# Editing a nanobody against ribosomal protein uS17

An arginine juts from a strand near the C-terminus of uS17, a protein of the bacterial small ribosomal subunit, and our starting nanobody reaches it with both CDR1 and CDR2. Around it lie aliphatic side chains, more charged ones and a loop near the N-terminus. Nothing here has been tested at the bench: the structures and all changes in binding are computed.

Target sequence: MSERGFNRTIKGVVVSNKMDKTIVIRAERLVKHPVFHKYTRKHVKYMVHDEKNECKVGDTVIVMESRPLSRLKRWRMLRIVAKAE

Starting nanobody: QVQLVETGGGLVQAGGSLRLSCAASGSTSNILLVGWFRQAPGKEREFVATIAWYRDITYYADSVKGRFTISRDNGKNMVYLQMHSLKPEDTAIYYCAAKTGDRLDDDRAYDYWGQGTQVTVSS

In silico complex, binder last:
């Protein structure tokens, strides 16, 4: 269908940076209930490619959906928007 | 606020080349992605290509792979779309768009759009 369907961006917080060029982020997504039209909050973890190994646990990052780099890695680190304090 | 202005459109024969330019101004440090979209008469707007502002990441629609190249010059706040081997079906209004950190409520939406530039490819 539309090529735009594969280029999502999301914001999340880094919860792990133990692997080379790989971080795990935790993101919140608001999901609209189809029947009651109410939003619920879901927490989801994503494995993200960090080519430069620049992210630290606690950083807030924006990541972009990409073609799979492995079975589990479908996201690329795009920008650190807040560093951990 | 980001403002975008496209230039470089025109009339070209099939098999020809054009280079589109997109000048960004305003709060350009907030830009995450710049994309090119196009809309042919009677059709929905479609994605063409995107480039990350701060990373070496590009993505192309299958219909333009190998023919179009997106690039940027951050020192000039410019994004370019080099088009080769143009076909009549490439005829459209081409829009430059920016996705920023200002609005993340729609994870697919581009926040700021240019006015568009016409590309016409004659057979």
């Amino acid at each position: 269908m539309s090529e735009r369907g594969f280029n999502r961006t999301i914001k999340g917080v880094v919860v792990s940076n133990k692997m080379d060029k790989t971080i795990v982020i935790r993101a919140e997504r608001l999901v609209k209930h189809p029947v009651f039209h109410k939003y619920t909050r879901k927490h989801v973890k994503y494995m993200v490619h960090d080519e430069k190994n620049e992210c630290k646990v606690g950083d807030t990052v924006i990541v972009m959906e990409s073609r799979p780099l492995s079975r589990l890695k479908r996201w690329r680190m795009l920008r650190i928007v807040a560093k951990a304090e | 606020q980001v403002q975008l202005v496209e230039t470089g459109g025109g009339l070209v024969q099939a098999g020809g080349s054009l280079r589109l330019s997109c000048a960004a101004s305003g709060s350009t440090s907030n830009i995450l992605l710049v994309g090119w979209f196009r809309q042919a008469p009677g059709k929905e707007r479609e994605f063409v290509a995107t480039i990350a502002w701060y990373r070496d990441i590009t993505y192309y629609a299958d219909s333009v792979k190998g023919r179009f190249t997106i690039s940027r010059d951050n020192g000039k706040n410019m994004v370019y779309l080099q088009m080769h081997s143009l076909k009549p079906e490439d005829t459209a209004i081409y829009y430059c768009a920016a996705k920023t950190g200002d609005r993340l409520d729609d994870d697919r939406a581009y926040d700021y759009w240019g006015q568009g530039t016409q590309v016409t490819v004659s057979s």

Residues are numbered sequentially along each chain, without an antibody numbering scheme. Edits are always to the nanobody. Each round is built on, and compared with, the best design so far, called the reference.

Round 1. What do G101L and R108E do in CDR3? G101 has no regular contact, while R108 lies against target R4 and R8, close to a like charge. Result: predicted binding is about the same, and neither edit is kept. L101 reaches target I62 and V81, and E108 rests on R8. Meanwhile the nanobody's I57 leaves target M64 and its L104 leaves K11, so gains and losses may cancel.

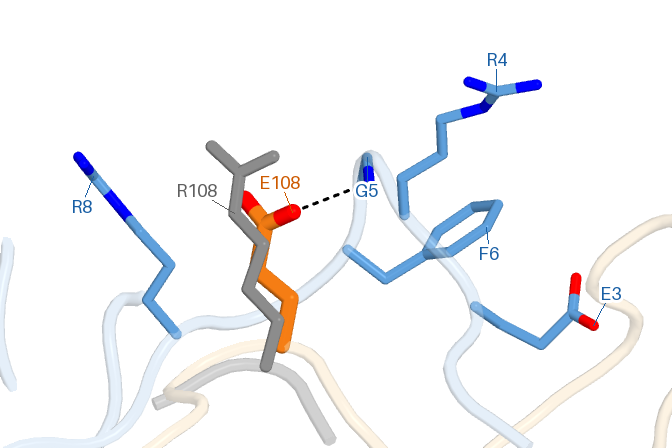
R108E near target R4 and R8, with the old side chain gray, the new one orange and target residues blue, as in all the close-ups. Each close-up shows one of several predicted models, with close polar atoms joined by dashes; the text follows the consensus of the predictions, so the two can differ.

Round 2. How does D107L play out? This CDR3 aspartate packs against target R8, forms salt bridges with R8 and R29, and pairs its backbone with that of T9. Result: the variant is predicted to bind more weakly and is dropped. L107 touches T9 and still hydrogen-bonds to it through the backbone, but the salt bridges are gone. A hydrocarbon is probably a poor substitute for an acid facing arginines.

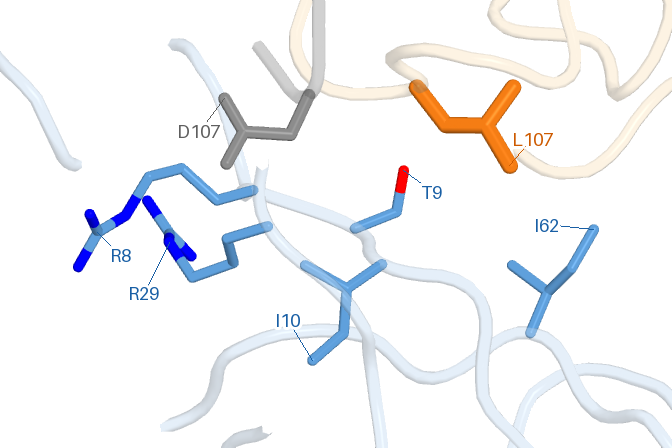
D107L with target R8, T9 and R29.

Round 3. What comes of L33E in CDR1? The leucine sits against target M64 and L78. Result: the edit is predicted to impair binding, so L33 stays. The variant has no reliable placement from which to read contacts. A likely explanation is that a carboxylate gives up water against these nonpolar side chains and gets little back.

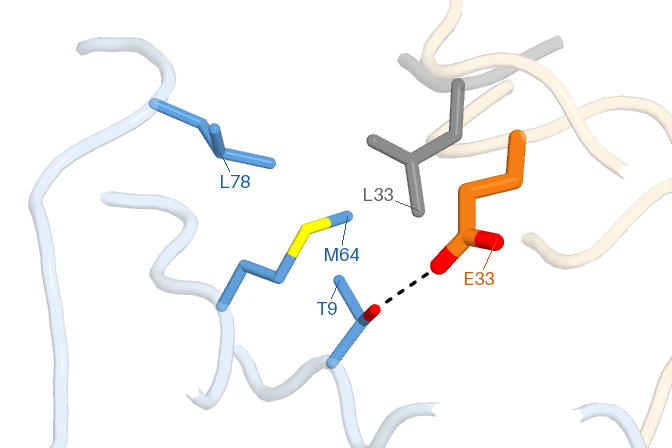
L33E beside target M64 and L78.

Round 4. What happens with Y54E and D106P together? In CDR2, Y54 leans on target R79, while D106 in CDR3 has no lasting partner. Result: the pair is predicted to improve binding and becomes the reference. The nanobody's E54 forms a salt bridge with R79, and P106 meets target I10. The pose shifts: the backbone of nanobody I31 now bonds to R79, T50 reaches target N7, and K99 bonds to the backbone of target F6, though a few earlier contacts lapse. Charge pairing and a stiffer CDR3 are both plausible contributors, and this round cannot separate them.

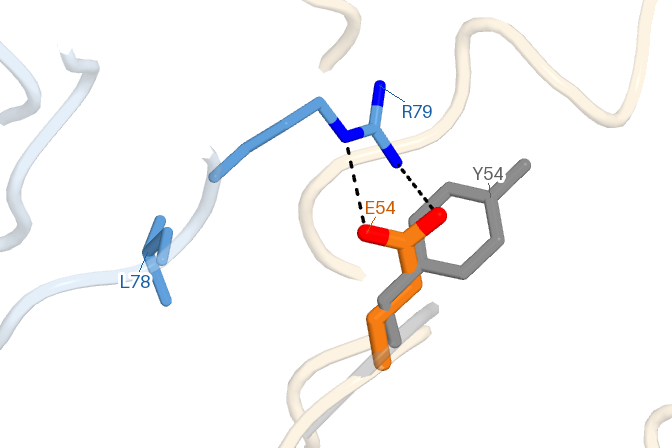
Y54E next to target L78 and R79.

Round 5. How do T50Q and G101F fare? T50 in CDR2 rests on target N7, and G101 only grazes I62. Result: weaker binding is predicted, and the reference stands. F101 lies against target I62 and R79, but Q50 merely brushes F6, N7 and M64. In the framework, R45 loses a salt bridge to target E3 and F47 loses F6, while K99 gives up its bond to the F6 backbone. Disturbing the hold on the N-terminal loop may outweigh the ring's new contacts.

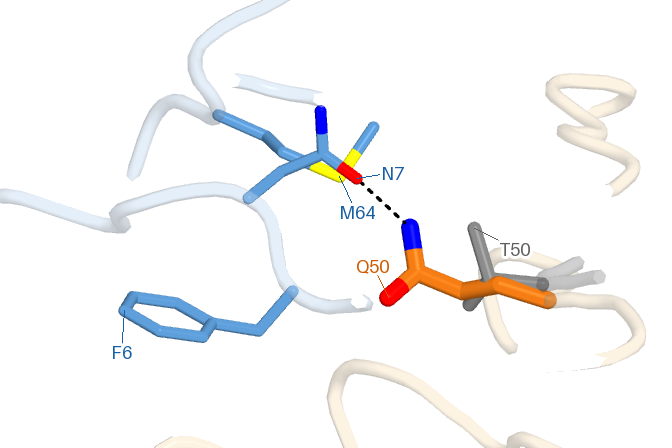
T50Q among target F6, N7 and M64.

Round 6. What does T50Q do alone? Again it replaces the threonine that touches target N7. Result: it is predicted to diminish binding and is set aside. Q50 skims target G5, N7 and M64, and although nanobody F47 picks up G5, the losses seen in round 5 recur. Those losses therefore do not require F101. The longer glutamine seems not to fit the loop as it lies in this reference.

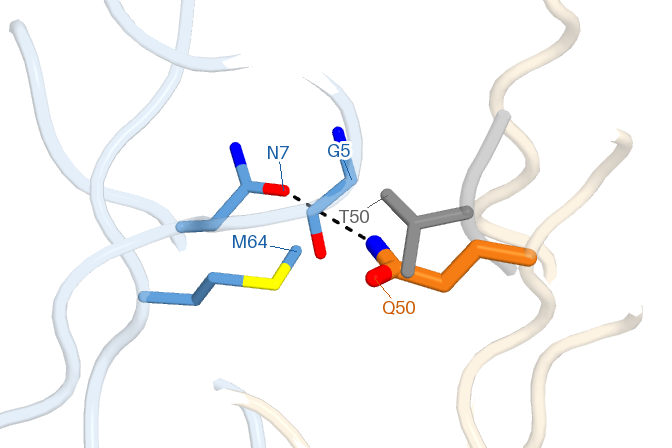
T50Q with target G5, N7 and M64.

Round 7. What follows from S29A, Y59F and L104A, one in each CDR? S29 hydrogen-bonds to target R79 through its backbone, Y59 is in faint contact with N7, and L104 just reaches K11. Result: predicted binding hardly moves, and none is kept. A29 preserves the backbone bond, which needs no serine hydroxyl. F59 settles on target M64 and S66, A104 has no consistent contact, and nanobody Y110 gains F6. The groups removed were apparently contributing little.

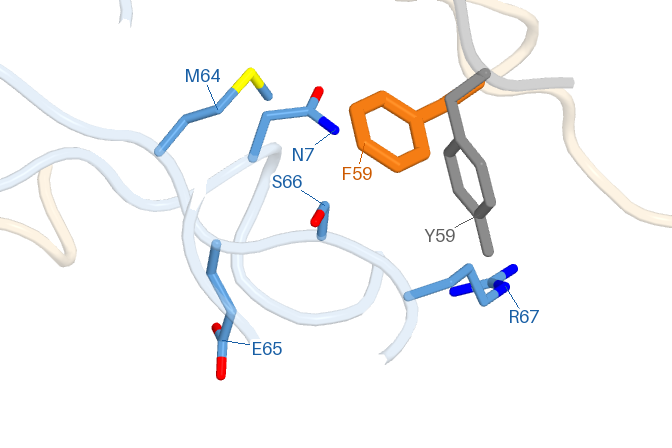
Y59F near target N7, M64 and S66.

Round 8. What is the effect of Y110D in CDR3? The tyrosine packs against target N7 and hydrogen-bonds to it. Result: this design is predicted to bind more tightly and takes over as the reference. D110 itself has no steady partner, but the pose changes. The nanobody's L33 and T50 now meet target F6, and F37 moves from target E3 to G5, while R45 lets go of E3 and F47 of F6. The benefit looks indirect: removing the ring may let the target's loop settle differently. An acid may also suit such a basic target.

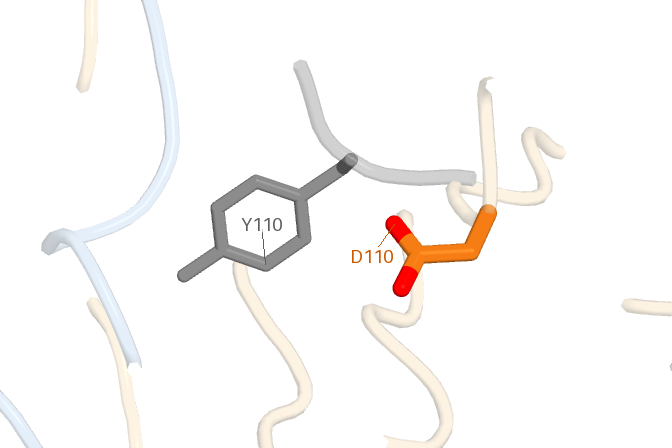
Y110D, with the old binder laid onto the new pose and no target residue near enough to draw.

Round 9. Where do S29N and I57V lead? S29 has its backbone bond to target R79, and I57 in CDR2 covers M64 and R76. Result: the pair is predicted to impair binding and is discarded. N29 keeps the bond, while V57 touches R76 and L78 but no longer M64. Nanobody Y59 also comes off M64 and S66, although D62 gains a salt bridge with target R67. Thinner coverage of the methionine is a possible cause, but neither edit is isolated.

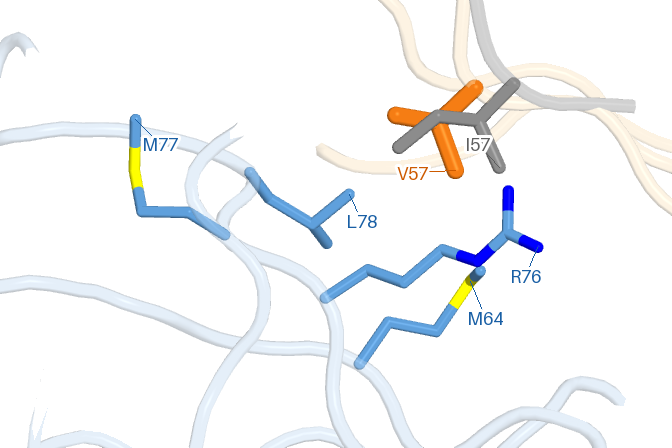
I57V with target M64, R76 and L78.

Round 10. What does A98F change at the base of CDR3? The alanine makes only glancing contact with target F6. Result: the nanobody is predicted to bind more weakly, so A98 remains. F98 gets no better hold on F6. The contacts do not explain the decline, though a large ring might crowd the nanobody's own structure.

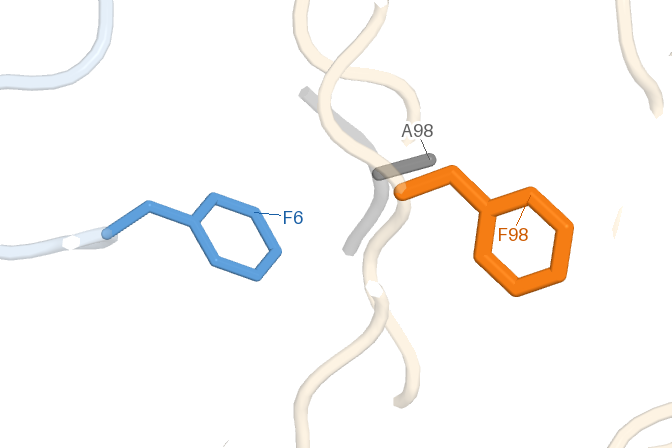
A98F and target F6.

Round 11. How do R55K, I57V and D102T work out? In CDR2, R55 forms a salt bridge with the target's E54 and lies on L78, while I57 covers M64 and R76. In CDR3, D102 touches target I10 and K11 and bonds to the K11 backbone. Result: together they are predicted to diminish binding, and the reference is unchanged. K55 keeps the arginine's contacts and adds M77, and V57 keeps both partners, but T102 detaches. As in round 9, nanobody Y59 leaves M64 and S66 and D62 pairs with target R67. Either the shared valine or the lost aspartate could be responsible.

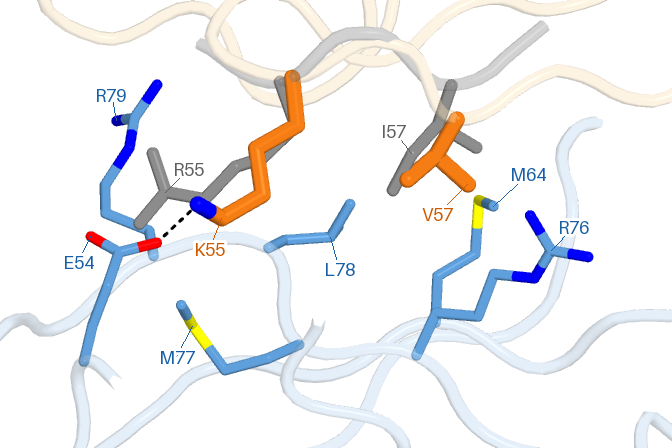
R55K and I57V near target E54, M64, R76 and L78.

Round 12. What happens with L33A and K99S? L33 now touches target F6, M64 and L78, and K99 in CDR3 lies along F6 and T9. Result: binding is predicted to be far weaker, and both edits are dropped. No dependable pose emerges. Shortening both side chains probably hollows out the packing around F6. That agrees with round 3 on the value of leucine at 33, though the blame here cannot be divided.

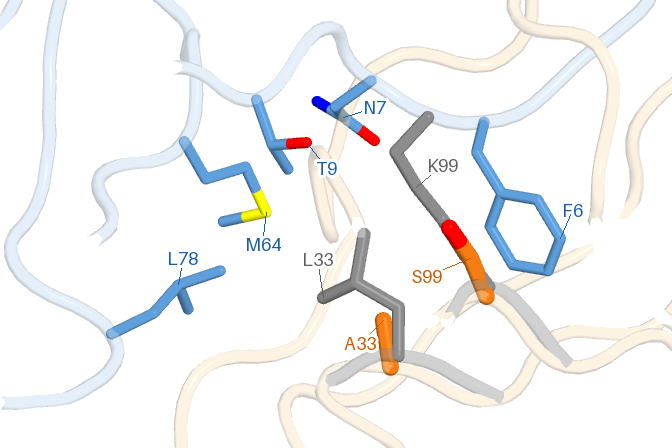
L33A and K99S near target F6, T9, M64 and L78, with the variant laid onto the earlier design's pose.

Round 13. What do N30L, T50Q and G101F do on the current reference? N30 in CDR1 grazes target R79, T50 rests on F6, and G101 brushes T9 and I62. Result: the trio is predicted to boost binding and is adopted as the reference. L30 still only grazes R79. Q50 packs against F6 and N7 and bonds to the N7 backbone, and F101 covers I62 and V81. Nanobody K99 adds hydrogen bonds to T9 and the N7 backbone, and P106 gains K11. Two of these edits were unfavorable in round 5. The pose that came with Y110D may now give glutamine room, although N30L is also new and may play a part.

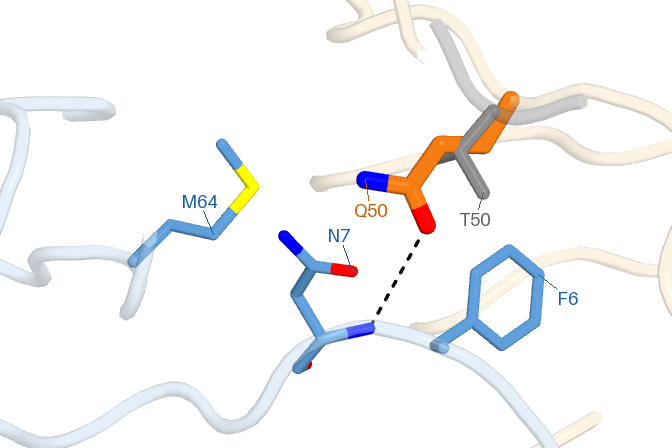
T50Q beside target F6, N7 and M64.

Round 14. What does Y59F do by itself? The tyrosine currently lies on target M64. Result: predicted binding is essentially unchanged, and Y59 is retained. F59 makes only light contact with target M1, N7 and R67, and nanobody F47 loses a backbone bond to E3. As round 7 suggested, the hydroxyl seems to matter little.

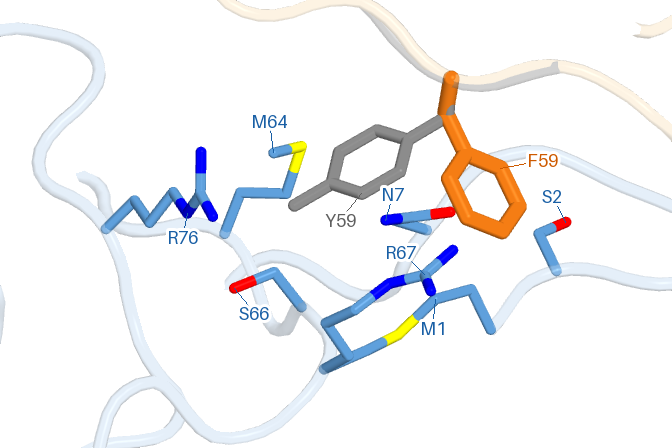
Y59F with target M1, N7, M64 and R67.

Round 15. How do Q50T, E54Y and P106S compare with the reference? Q50 holds target F6 and N7, the nanobody's E54 pairs with R79, and P106 touches K11 and V81. Result: the variant is predicted to bind much more weakly and is not kept. T50 retains only F6, Y54 touches R79 without a salt bridge, and S106 scarcely reaches K11. The nanobody's L104 gains a backbone bond to K11, but its I31 loses R79, K99 its bond to T9, and F101 its contact with V81. The three original side chains may brace their neighbors, but their separate shares are unknown.

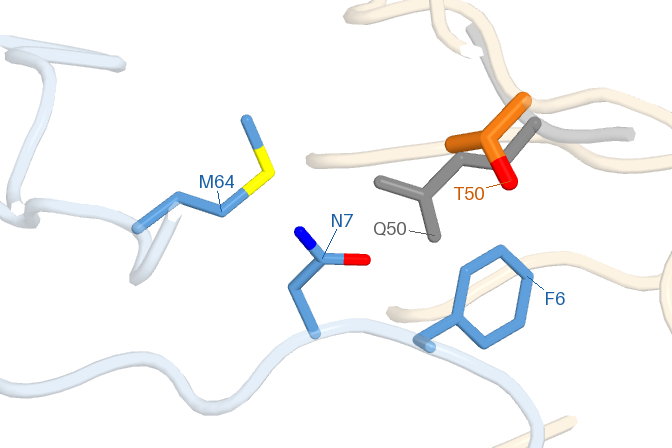
Q50T near target F6, N7 and M64.

Round 16. What comes of V34R and A97F? V34 in CDR1 is just within reach of target F6, and A97 in CDR3 packs against it. Result: the pair is predicted to impair binding severely and is rejected. R34 finds no stable partner. F97 still touches F6, but nanobody L33 loses that ring, even as L32 gains target L78. The F47 bond to target E3 and the K99 bond to N7 also disappear. The added bulk probably crowds the space around F6, and the unpaired charge may add to the cost.

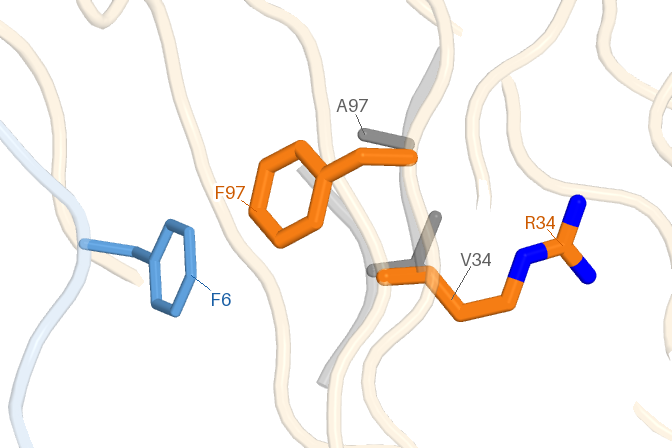
A97F and V34R with target F6.

The best design comes from round 13 and carries N30L, T50Q, Y54E, G101F, D106P and Y110D. It is predicted to bind far more tightly than the starting nanobody, and its modelled interface is moderately confident.

Final nanobody: QVQLVETGGGLVQAGGSLRLSCAASGSTSLILLVGWFRQAPGKEREFVAQIAWERDITYYADSVKGRFTISRDNGKNMVYLQMHSLKPEDTAIYYCAAKTFDRLDPDRADDYWGQGTQVTVSS

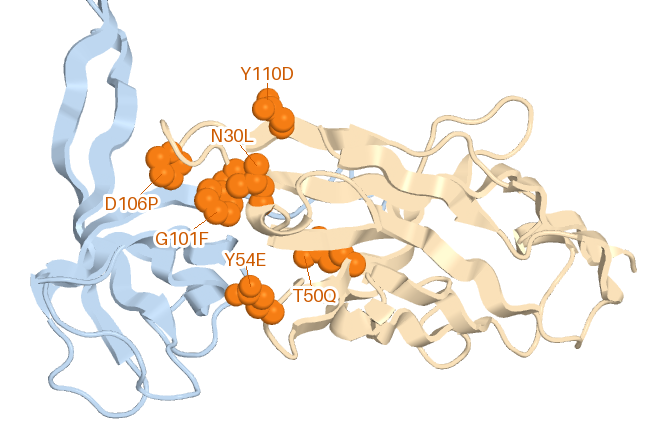
The whole final complex, with the target pale blue, the nanobody pale orange and side chains that differ from the start as orange spheres.

So what does uS17 want from a binder? The predictions favor nonpolar cover for its M64, L78, I62 and V81, supplied here by L32, L33, I57 and F101. They also favor a snug seat for target F6, lined by the nanobody's L33, F37, Q50, A97 and K99. Glutamine at 50 and lysine at 99 add hydrogen bonds to the target's loop, although the glutamine is favored only in the later design, which has aspartate in place of tyrosine at 110.

Around that core, the predictions favor complementary charges: glutamate at 54 for target R79, arginine at 55 for the target's E54, and aspartate at 107, which ends up paired with target K11. The CDR1 backbone also holds R79, and proline at 106 fits against target K11 and V81. Position 59 accepts either tyrosine or phenylalanine.

The edits to avoid, on these predictions, are an acid at 33, leucine at 107 and phenylalanine at 98. With less certainty, because they came only in combinations, the same goes for shortening 33, 57 or 99, removing the acid at 102, and putting large side chains at 34 and 97.